# Designing a nanobody against cytochrome c5

The target is cytochrome c5 from Legionella jordanis, or possibly one domain of it, and belongs to a family of heme-carrying electron transfer proteins. The binder is a 121-residue nanobody (VHH).

Target sequence: MHLRILPLIIGSVLAYTTSAATHHPQEFLKNIQGSKNEGEQIVQHFCSNCHAEQPMIVIGAPRMNQKEDWEPRIKNGVSVVMQHTIEGVGAMPPRGGCFECSDQQLILAIIAMLPKEFKESFSTALEKSNSK

Starting nanobody sequence: EVQLVESGGGLVQAGGSLRLSCAASGRTSSTFYMGWFRQAPGKERTFVARISLVLGRTYYADSVKGRFTISRDNAKNTVYLQMNSLKPEDTAIYYCAAKLLFRPSDEFDYWGQGTQVTVSS

Modelled complex:
């Protein structure tokens, strides 16, 4: 006697592949490019564990908006700040670990972390270092 | 390794307007300035305008201030030159150029092939 009926239960596998997209920082960076808060979003995504006002990782990184943390770094000059960001320094990895970030995006992130009183002077010094 | 493609040139009557576009592609991650230069026949190439891609600050040659406006769309890696109140002396090949961050020269590093703008009287 042939058993003819296998119960075929086809569950639709709604594969939520969105978890694979969250491992692709290129898509995140592309999506935020040009937004008014682009720098802040980069800081929140890649930098805040060490640079937040209350960092999860306490290693002496300059904290967001803290004048006493940033003033000594700013005094070394814009070129030194950029070099340390791109190449790394001490416990800070090259590019803050965001190898997918453009140099433009790294500049926006730095400006977002600076105390308000330093944002304009940093930007002006950066312009002078790139024009002549 | 950065490619620049200009568009929007053409023939226009004096007093008219044109809008040039420059699309950047390739390894644009270190581009700090984009700008426009122009070269009339038999003349040296001269600066027209530039914009900081990060800071949005703009700079113009005196001959175009108040008539030309440079702008950017960073999401498209594109820079625009809006040219109003055009004069016959604006007739030239217009070149897009890009300058990389922290290059030691004042010269721009990459150049487009140019687009012709002709202003008839």
């Amino acid at each position: 006697m042939h058993l003819r009926i296998l119960p075929l239960i086809i569950g639709s596998v709604l594969a939520y592949t969105t978890s694979a997209a969250t491992h692709h920082p290129q898509e995140f960076l592309k999506n935020i490019q040009g937004s008014k808060n682009e720098g802040e979003q980069i800081v929140q995504h890649f930098c805040s564990n060490c640079h937040a006002e209350q960092p999860m990782i306490v290693i002496g990184a300059p904290r967001m908006n803290q004048k006493e943390d940033w003033e000594p770094r700013i005094k070394n000059g814009v070129s030194v700040v950029m070099q340390h960001t791109i190449e790394g320094v001490g416990a800070m990895p090259p590019r803050g670990g965001c190898f997918e970030c453009s140099d433009q995006q790294l500049i926006l992130a730095i400006i977002a972390m600076l105390p308000k009183e330093f944002k304009e002077s940093f930007s002006t010094a950066l312009e002078k270092s790139n024009s002549k | 390794e950065v490619q620049l493609v200009e568009s929007g040139g053409g023939l226009v009557q004096a007093g008219g307007s044109l809008r040039l576009s420059c699309a950047a592609s390739g390894r644009t991650s270190s581009t700090f300035y984009m700008g426009w230069f122009r070269q009339a026949p038999g003349k040296e190439r001269t600066f027209v305008a530039r914009i900081s891609l990060v800071l949005g600050r703009t700079y113009y040659a005196d001959s175009v201030k108040g008539r030309f406006t440079i702008s950017r769309d960073n999401a498209k890696n594109t820079v625009y030159l809006q040219m109003n109140s055009l004069k016959p002396e604006d007739t030239a090949i217009y070149y897009c150029a890009a300058k990389l961050l922290f290059r030691p020269s004042d010269e721009f590093d990459y150049w487009g092939q140019g687009t012709q703008v002709t202003v008839s009287s």

The site is largely helical, taking in the target's Met82, a stretch from Asp103 to Ile111 and another from Ser123 to Asn130. Target loops add Gln33, Gly34, Ser102, Ser131 and Lys132. Both chains are numbered sequentially, so nanobody positions follow no antibody numbering scheme.

Every structure and binding outcome here is a computer prediction, and none is a measurement. Each design makes one change to the template, meaning the best design so far, and is compared with it. The starting nanobody is the first template.

## 1. Arg57Leu

Arg57Leu, in CDR2, is predicted to diminish binding. The arginine forms a salt bridge with target Glu120, hydrogen bonds to Thr124 and lies against Ser123 and Glu127. With leucine, the complex cannot be modelled reliably. Leucine may offer too little surface to make up for the lost polar contacts, and the template stays as it is.

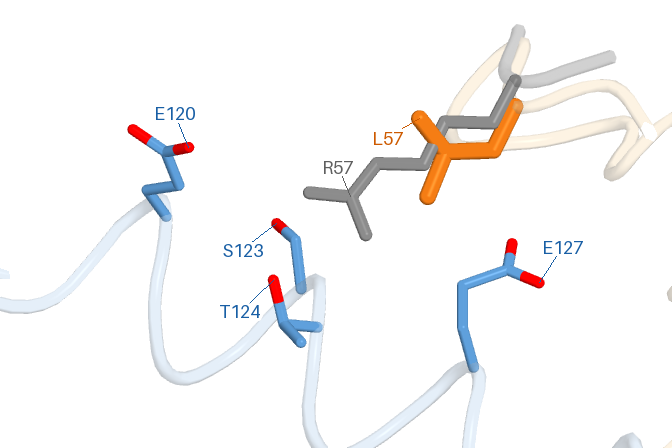
Arg57Leu beside target Glu120, Ser123, Thr124 and Glu127, with the old side chain gray, the new one orange and target residues blue. In every panel, a dashed line is a polar contact in that particular model; some don't hold up in repeat predictions, and the text doesn't count them.

## 2. Leu53Ile

With Leu53Ile in CDR2, predicted binding is improved. The leucine has no consistent contact with the target, and isoleucine only grazes target Gln104. Elsewhere, the nanobody's framework Asn77 gains a hydrogen bond to target Gln33. With so little direct contact, the benefit may come from a subtle shift in how the loop sits. This design becomes the template.

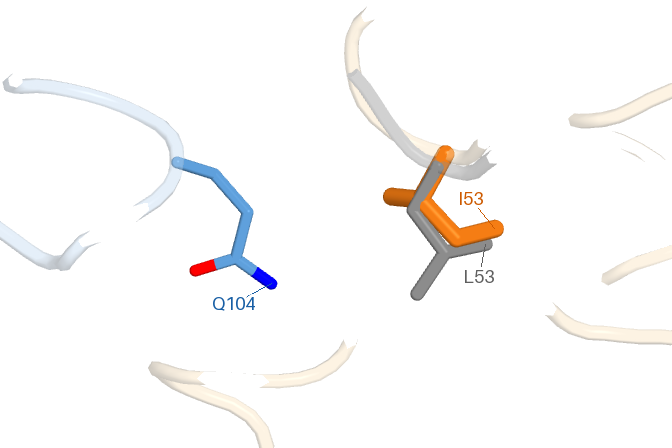
Leu53Ile with target Gln104.

## 3. Phe102Asn

Phe102Asn, in CDR3, leaves predicted binding essentially unchanged. The ring rests against target Met82 and Ile86, while the residue's backbone hydrogen bonds to target Asn130. Asparagine keeps that bond and gives up the hydrophobic contacts, which suggests they contribute little. The change is not kept.

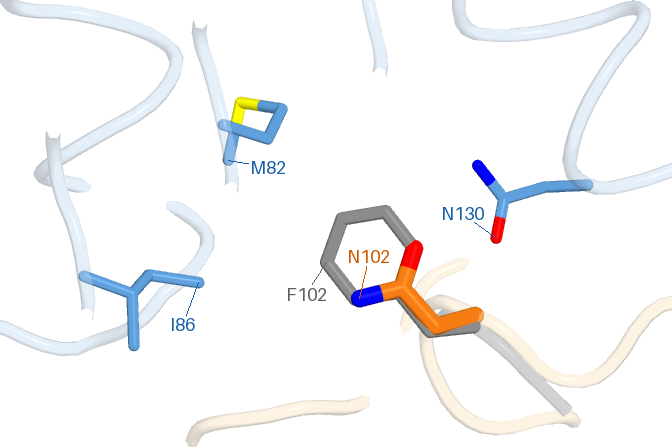
Phe102Asn with target Met82, Ile86 and Asn130.

## 4. Ser52Asn

Ser52Asn, in CDR2, is predicted to boost binding. Serine only just reaches target Glu127, whereas asparagine hydrogen bonds to it. The longer side chain plausibly brings a donor within range of the carboxylate, outweighing the packing that the nanobody's Arg57 and Tyr59 lose against the same glutamate. The template now carries Ser52Asn/Leu53Ile.

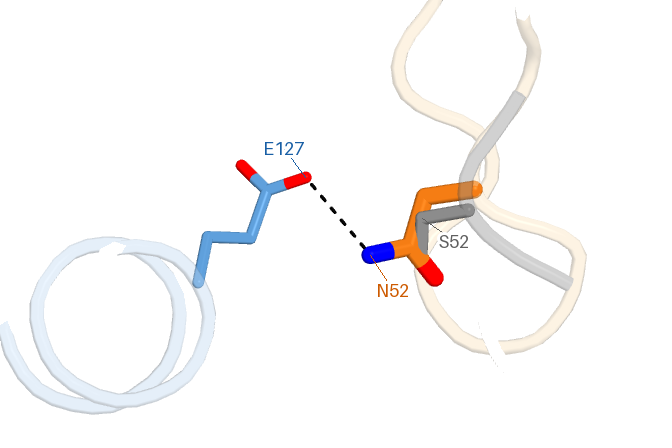
Ser52Asn with target Glu127.

## 5. Ser29Pro

For Ser29Pro in CDR1, predicted binding is about the same. Like serine, proline sits against target Ser102, and it adds a backbone hydrogen bond to target Gln104. Meanwhile, the nanobody's Ser30 loses its hydrogen bond to target Asp103, and its Asp106 loses contact with target Lys132. Gains and losses may cancel, and the template keeps serine.

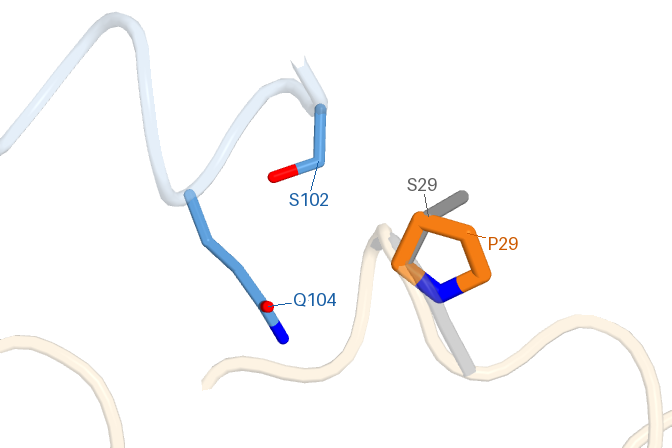
Ser29Pro with target Ser102 and Gln104.

## 6. Leu101Asp

Leu101Asp, in CDR3, sharply reduces predicted binding. Leucine nestles against target Asp103 and Ile107, but the aspartate variant yields no trustworthy arrangement of the two proteins. A carboxylate here would probably be repelled by Asp103 and lose water next to the nonpolar Ile107. The change is discarded.

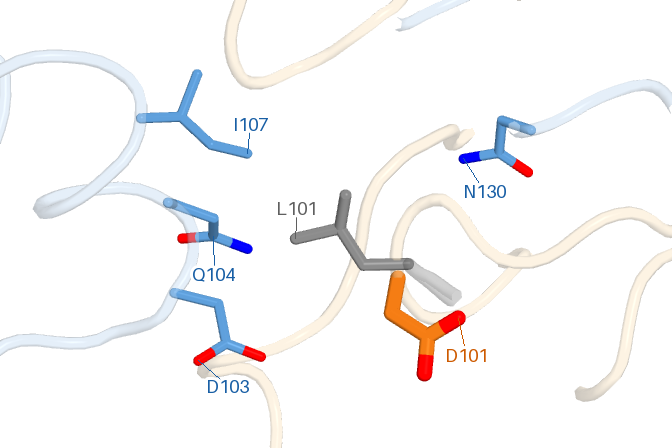
Leu101Asp with target Asp103, Gln104, Ile107 and Asn130.

## 7. Ser29Asn

Predicted binding holds steady with Ser29Asn. Asparagine preserves serine's contact with target Ser102, and its backbone hydrogen bonds to that of target Asp103. The nanobody's Asp106 again parts from target Lys132. The position seems to have room for an amide without profiting from it, so the template stands.

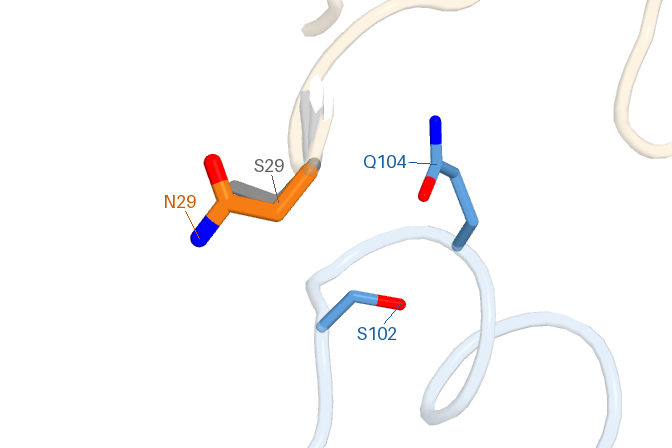
Ser29Asn with target Ser102 and Gln104.

## 8. Phe102Tyr

Phe102Tyr makes no appreciable difference to predicted binding. Tyrosine trades phenylalanine's contacts with target Met82 and Ile86 for one with target Asp103, keeping the backbone hydrogen bond to Asn130. The nanobody's Tyr59 also regains its packing against target Glu127. The ring apparently can change partners at little cost, and the change is not adopted.

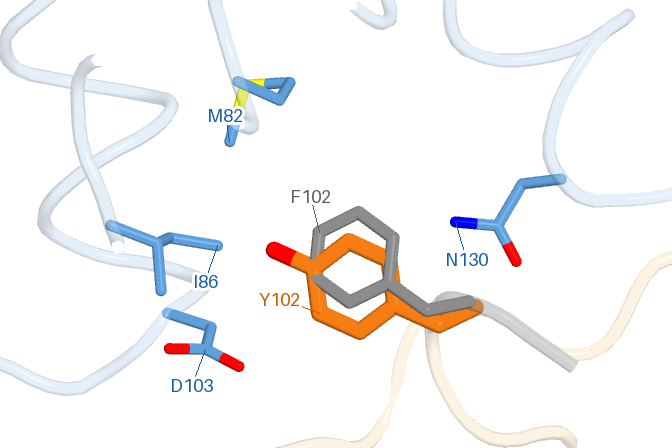
Phe102Tyr with target Met82, Ile86, Asp103 and Asn130.

## 9. Ser29Ile

Ser29Ile is predicted to diminish binding greatly. Serine lies against target Ser102, but with isoleucine there is no dependable model from which to read contacts. Since proline and asparagine are tolerated, size alone is an unlikely cause. Isoleucine branches right beside the backbone and may crowd the target or distort CDR1. Serine stays.

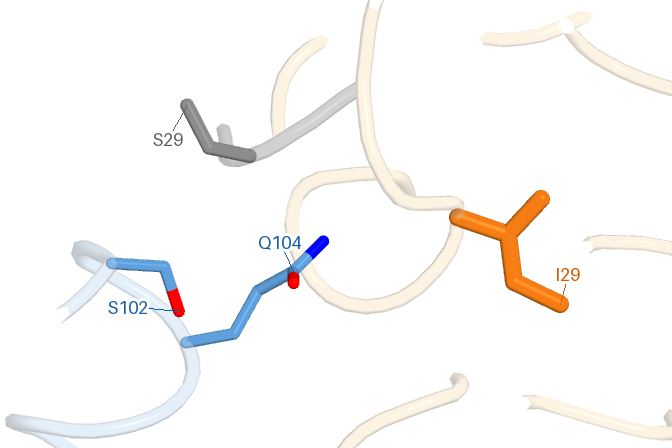
Ser29Ile laid onto the template's pose, with target Ser102 and Gln104.

## 10. Ser30Asn

With Ser30Asn in CDR1, predicted binding is effectively unchanged. Serine's hydrogen bond to target Asp103 gives way to faint contact with Asp103 and Gln104. The nanobody's Ser29 leaves target Ser102 and gains a backbone hydrogen bond to Gln104. Its Pro104 replaces Asp106 against target Lys132, and its Tyr59 settles against target Glu127. This reshuffling may absorb the lost bond, and the template is retained.

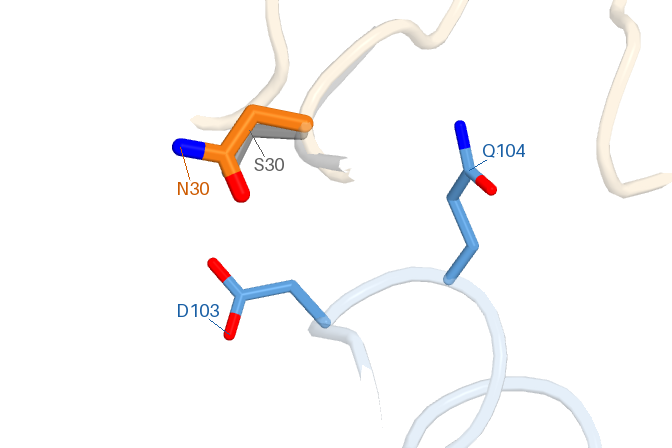
Ser30Asn with target Asp103 and Gln104.

## 11. Phe102Gln

Phe102Gln neither improves nor reduces predicted binding. Glutamine merely brushes target Met82, Ile86 and Asn130, so both the ring's packing and the backbone hydrogen bond fade. Even that bond therefore looks dispensable, a reminder that a visible contact need not be an important one. Phenylalanine remains.

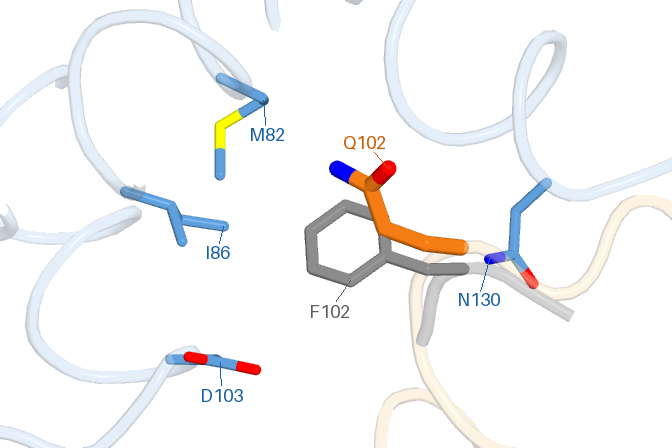
Phe102Gln with target Met82, Ile86, Asp103 and Asn130.

## 12. Leu55Tyr

With Leu55Tyr in CDR2, predicted binding is strongly reduced. Leucine lies against target Ser123 and Glu127. Tyrosine keeps those contacts, reaches Ile111, and hydrogen bonds to Glu127 and the backbone of Ser123. The nanobody's Ser29 also gains a backbone hydrogen bond to target Gln104.

However, the nanobody's Asn52 loses its hydrogen bond to target Glu127, and its Arg57 shifts its packing from Ser123 to Glu127. The bulky ring may displace well-placed neighbours, though the contacts do not fully explain so large a drop. The change is dropped.

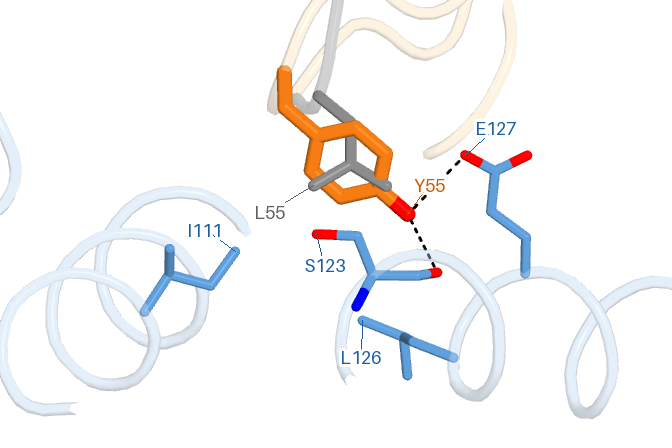
Leu55Tyr with target Ile111, Ser123, Leu126 and Glu127.

## 13. Leu101Asn

Leu101Asn is predicted to diminish binding. Where leucine fits against target Asp103 and Ile107, asparagine only skims those residues and Asn130. This neutral side chain costs less than aspartate, which suggests that losing nonpolar packing hurts in itself and that a negative charge adds to the penalty. The template keeps leucine.

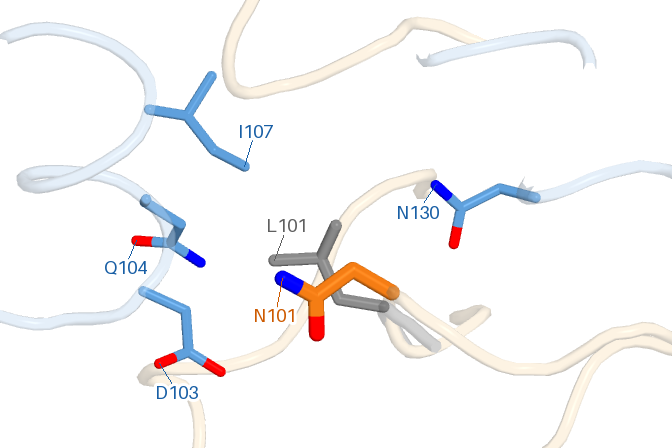
Leu101Asn with target Asp103, Gln104, Ile107 and Asn130.

## 14. Ser29His

Ser29His leaves predicted binding much as it was. Histidine gives up serine's contact with target Ser102 and makes a backbone hydrogen bond to target Gln104. That a ring is tolerated supports the idea that isoleucine's problem is shape rather than bulk. The change is not carried forward.

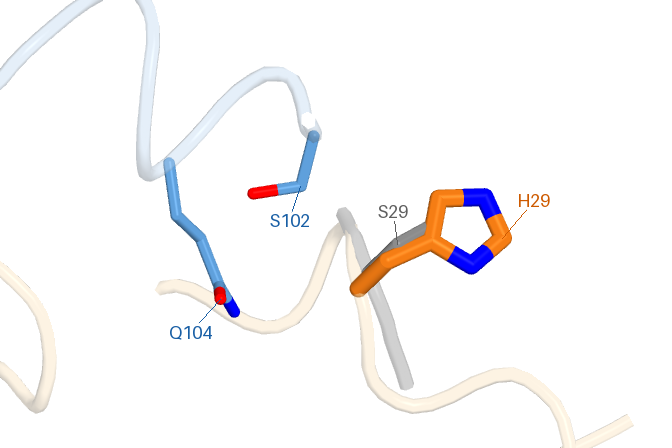
Ser29His with target Ser102 and Gln104.

## 15. Tyr59Phe

Predicted binding is about level after Tyr59Phe in CDR2. Removing the hydroxyl removes a hydrogen bond to target Glu127, and phenylalanine has no lasting contact with the target. Other nanobody residues, including Asn52, bond to this glutamate in the template, which may make tyrosine's contribution redundant. Tyrosine stays.

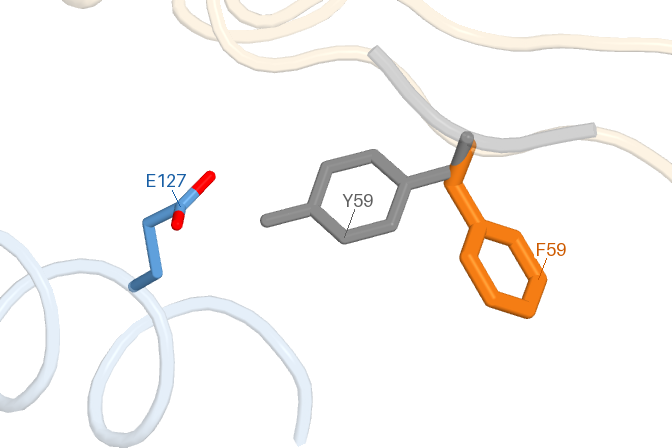
Tyr59Phe with target Glu127.

## 16. Phe32Lys

For Phe32Lys in CDR1, predicted binding is reduced. The ring covers target Leu126, Glu127 and Asn130, while lysine contacts only Glu127, hydrogen bonding to its backbone. The nanobody's Ser29 gains a backbone hydrogen bond to target Gln104, but its Lys99 and Phe102 lose their hydrogen bonds to target Asn130. A flexible, charged chain seems a poor substitute for a broad nonpolar face, even beside an acidic residue. The change is not kept.

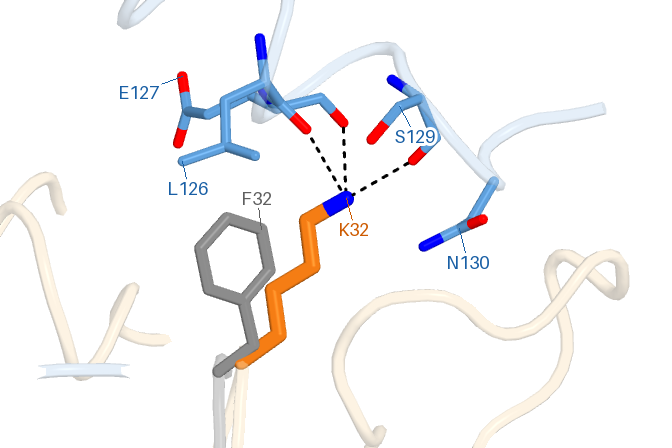
Phe32Lys with target Leu126, Glu127, Ser129 and Asn130.

## 17. Pro104Asp

Pro104Asp, in CDR3, has no clear effect on predicted binding. Proline makes glancing contact with target Ser131 and Lys132, and aspartate makes none that persists. No salt bridge to Lys132 appears, perhaps because this lysine ends the target chain and is mobile. The template keeps proline.

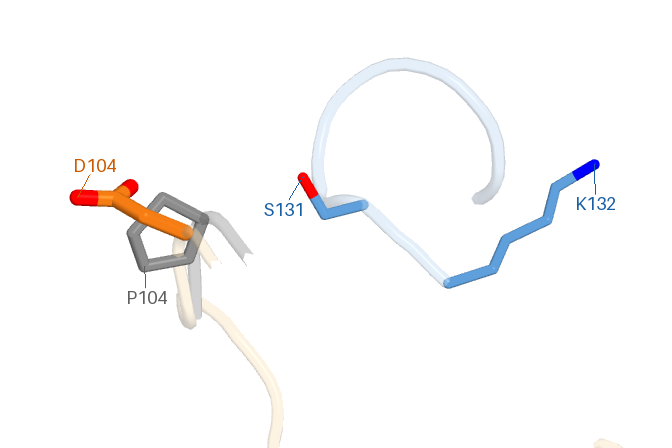
Pro104Asp with target Ser131 and Lys132.

## 18. Arg57Phe

Arg57Phe is predicted to boost binding. In this template, arginine forms salt bridges with target Glu120 and Glu127, hydrogen bonds to Thr124 and touches Ser123. Phenylalanine gives up the polar bonds and lies against Ser123 and Glu127.

Other nanobody residues adjust. Phe32 gains contact with target Ile107, and Tyr33 gains contact with target Asn130 and a hydrogen bond to the Glu127 backbone. Phe32 and Leu55 stop packing against Glu127, and Phe102 leaves target Ile86.

Positive charge thus appears unnecessary here. A flat ring may cover the helix better than leucine can, although leucine was tried on an earlier template. This design becomes the template.

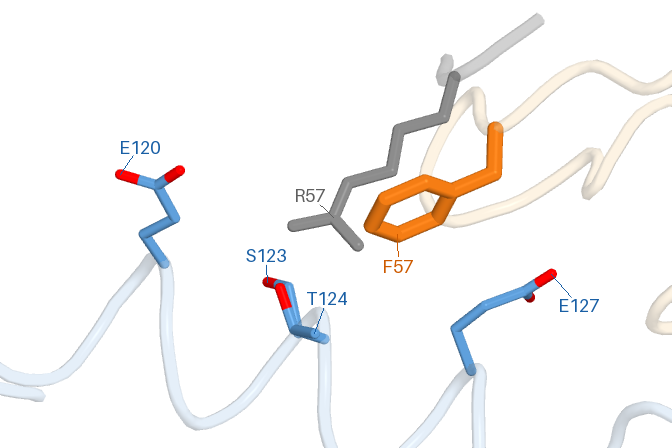
Arg57Phe with target Glu120, Ser123, Thr124 and Glu127.

## The final design and what the target wants

The best design is Ser52Asn/Leu53Ile/Arg57Phe, with every change in CDR2. Its predicted binding is greatly improved over the starting nanobody, and its interface is modelled with confidence.

Final nanobody sequence: EVQLVESGGGLVQAGGSLRLSCAASGRTSSTFYMGWFRQAPGKERTFVARINIVLGFTYYADSVKGRFTISRDNAKNTVYLQMNSLKPEDTAIYYCAAKLLFRPSDEFDYWGQGTQVTVSS

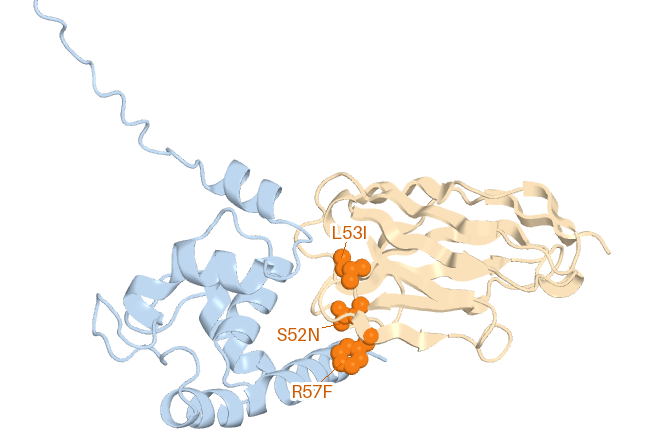
The final complex, with the target pale blue, the nanobody pale orange and the side chains that differ from the start shown as orange spheres.

The predictions favor nonpolar side chains against the target's helices. The nanobody's Leu101 sits against target Asp103 and Ile107, its Phe32 against Ile107, Leu126 and Asn130, and its Leu55 against Ser123 and Leu126. They also favor a phenylalanine ring at nanobody position 57, over target Ser123 and Glu127, and isoleucine at 53, whose effect is probably indirect.

Target Glu127 is the polar hub, and the predictions favor asparagine at nanobody position 52 to reach it. In the final model, the nanobody's Tyr33 also hydrogen bonds to this glutamate, and its Arg50 forms a salt bridge with it. The nanobody's Val54 lies against target Ile107 and Leu108, and its CDR1 backbone bonds to target Asp103 and Gln104, but none of these supporting contacts is tested directly.

Nanobody positions 30, 59, 102 and 104 accept the changes tried without predicted gain, as does 29 apart from isoleucine. The predictions argue against that isoleucine, against aspartate or asparagine at 101, lysine at 32 and leucine at 57, and against tyrosine at 55, however attractive its extra hydrogen bonds look.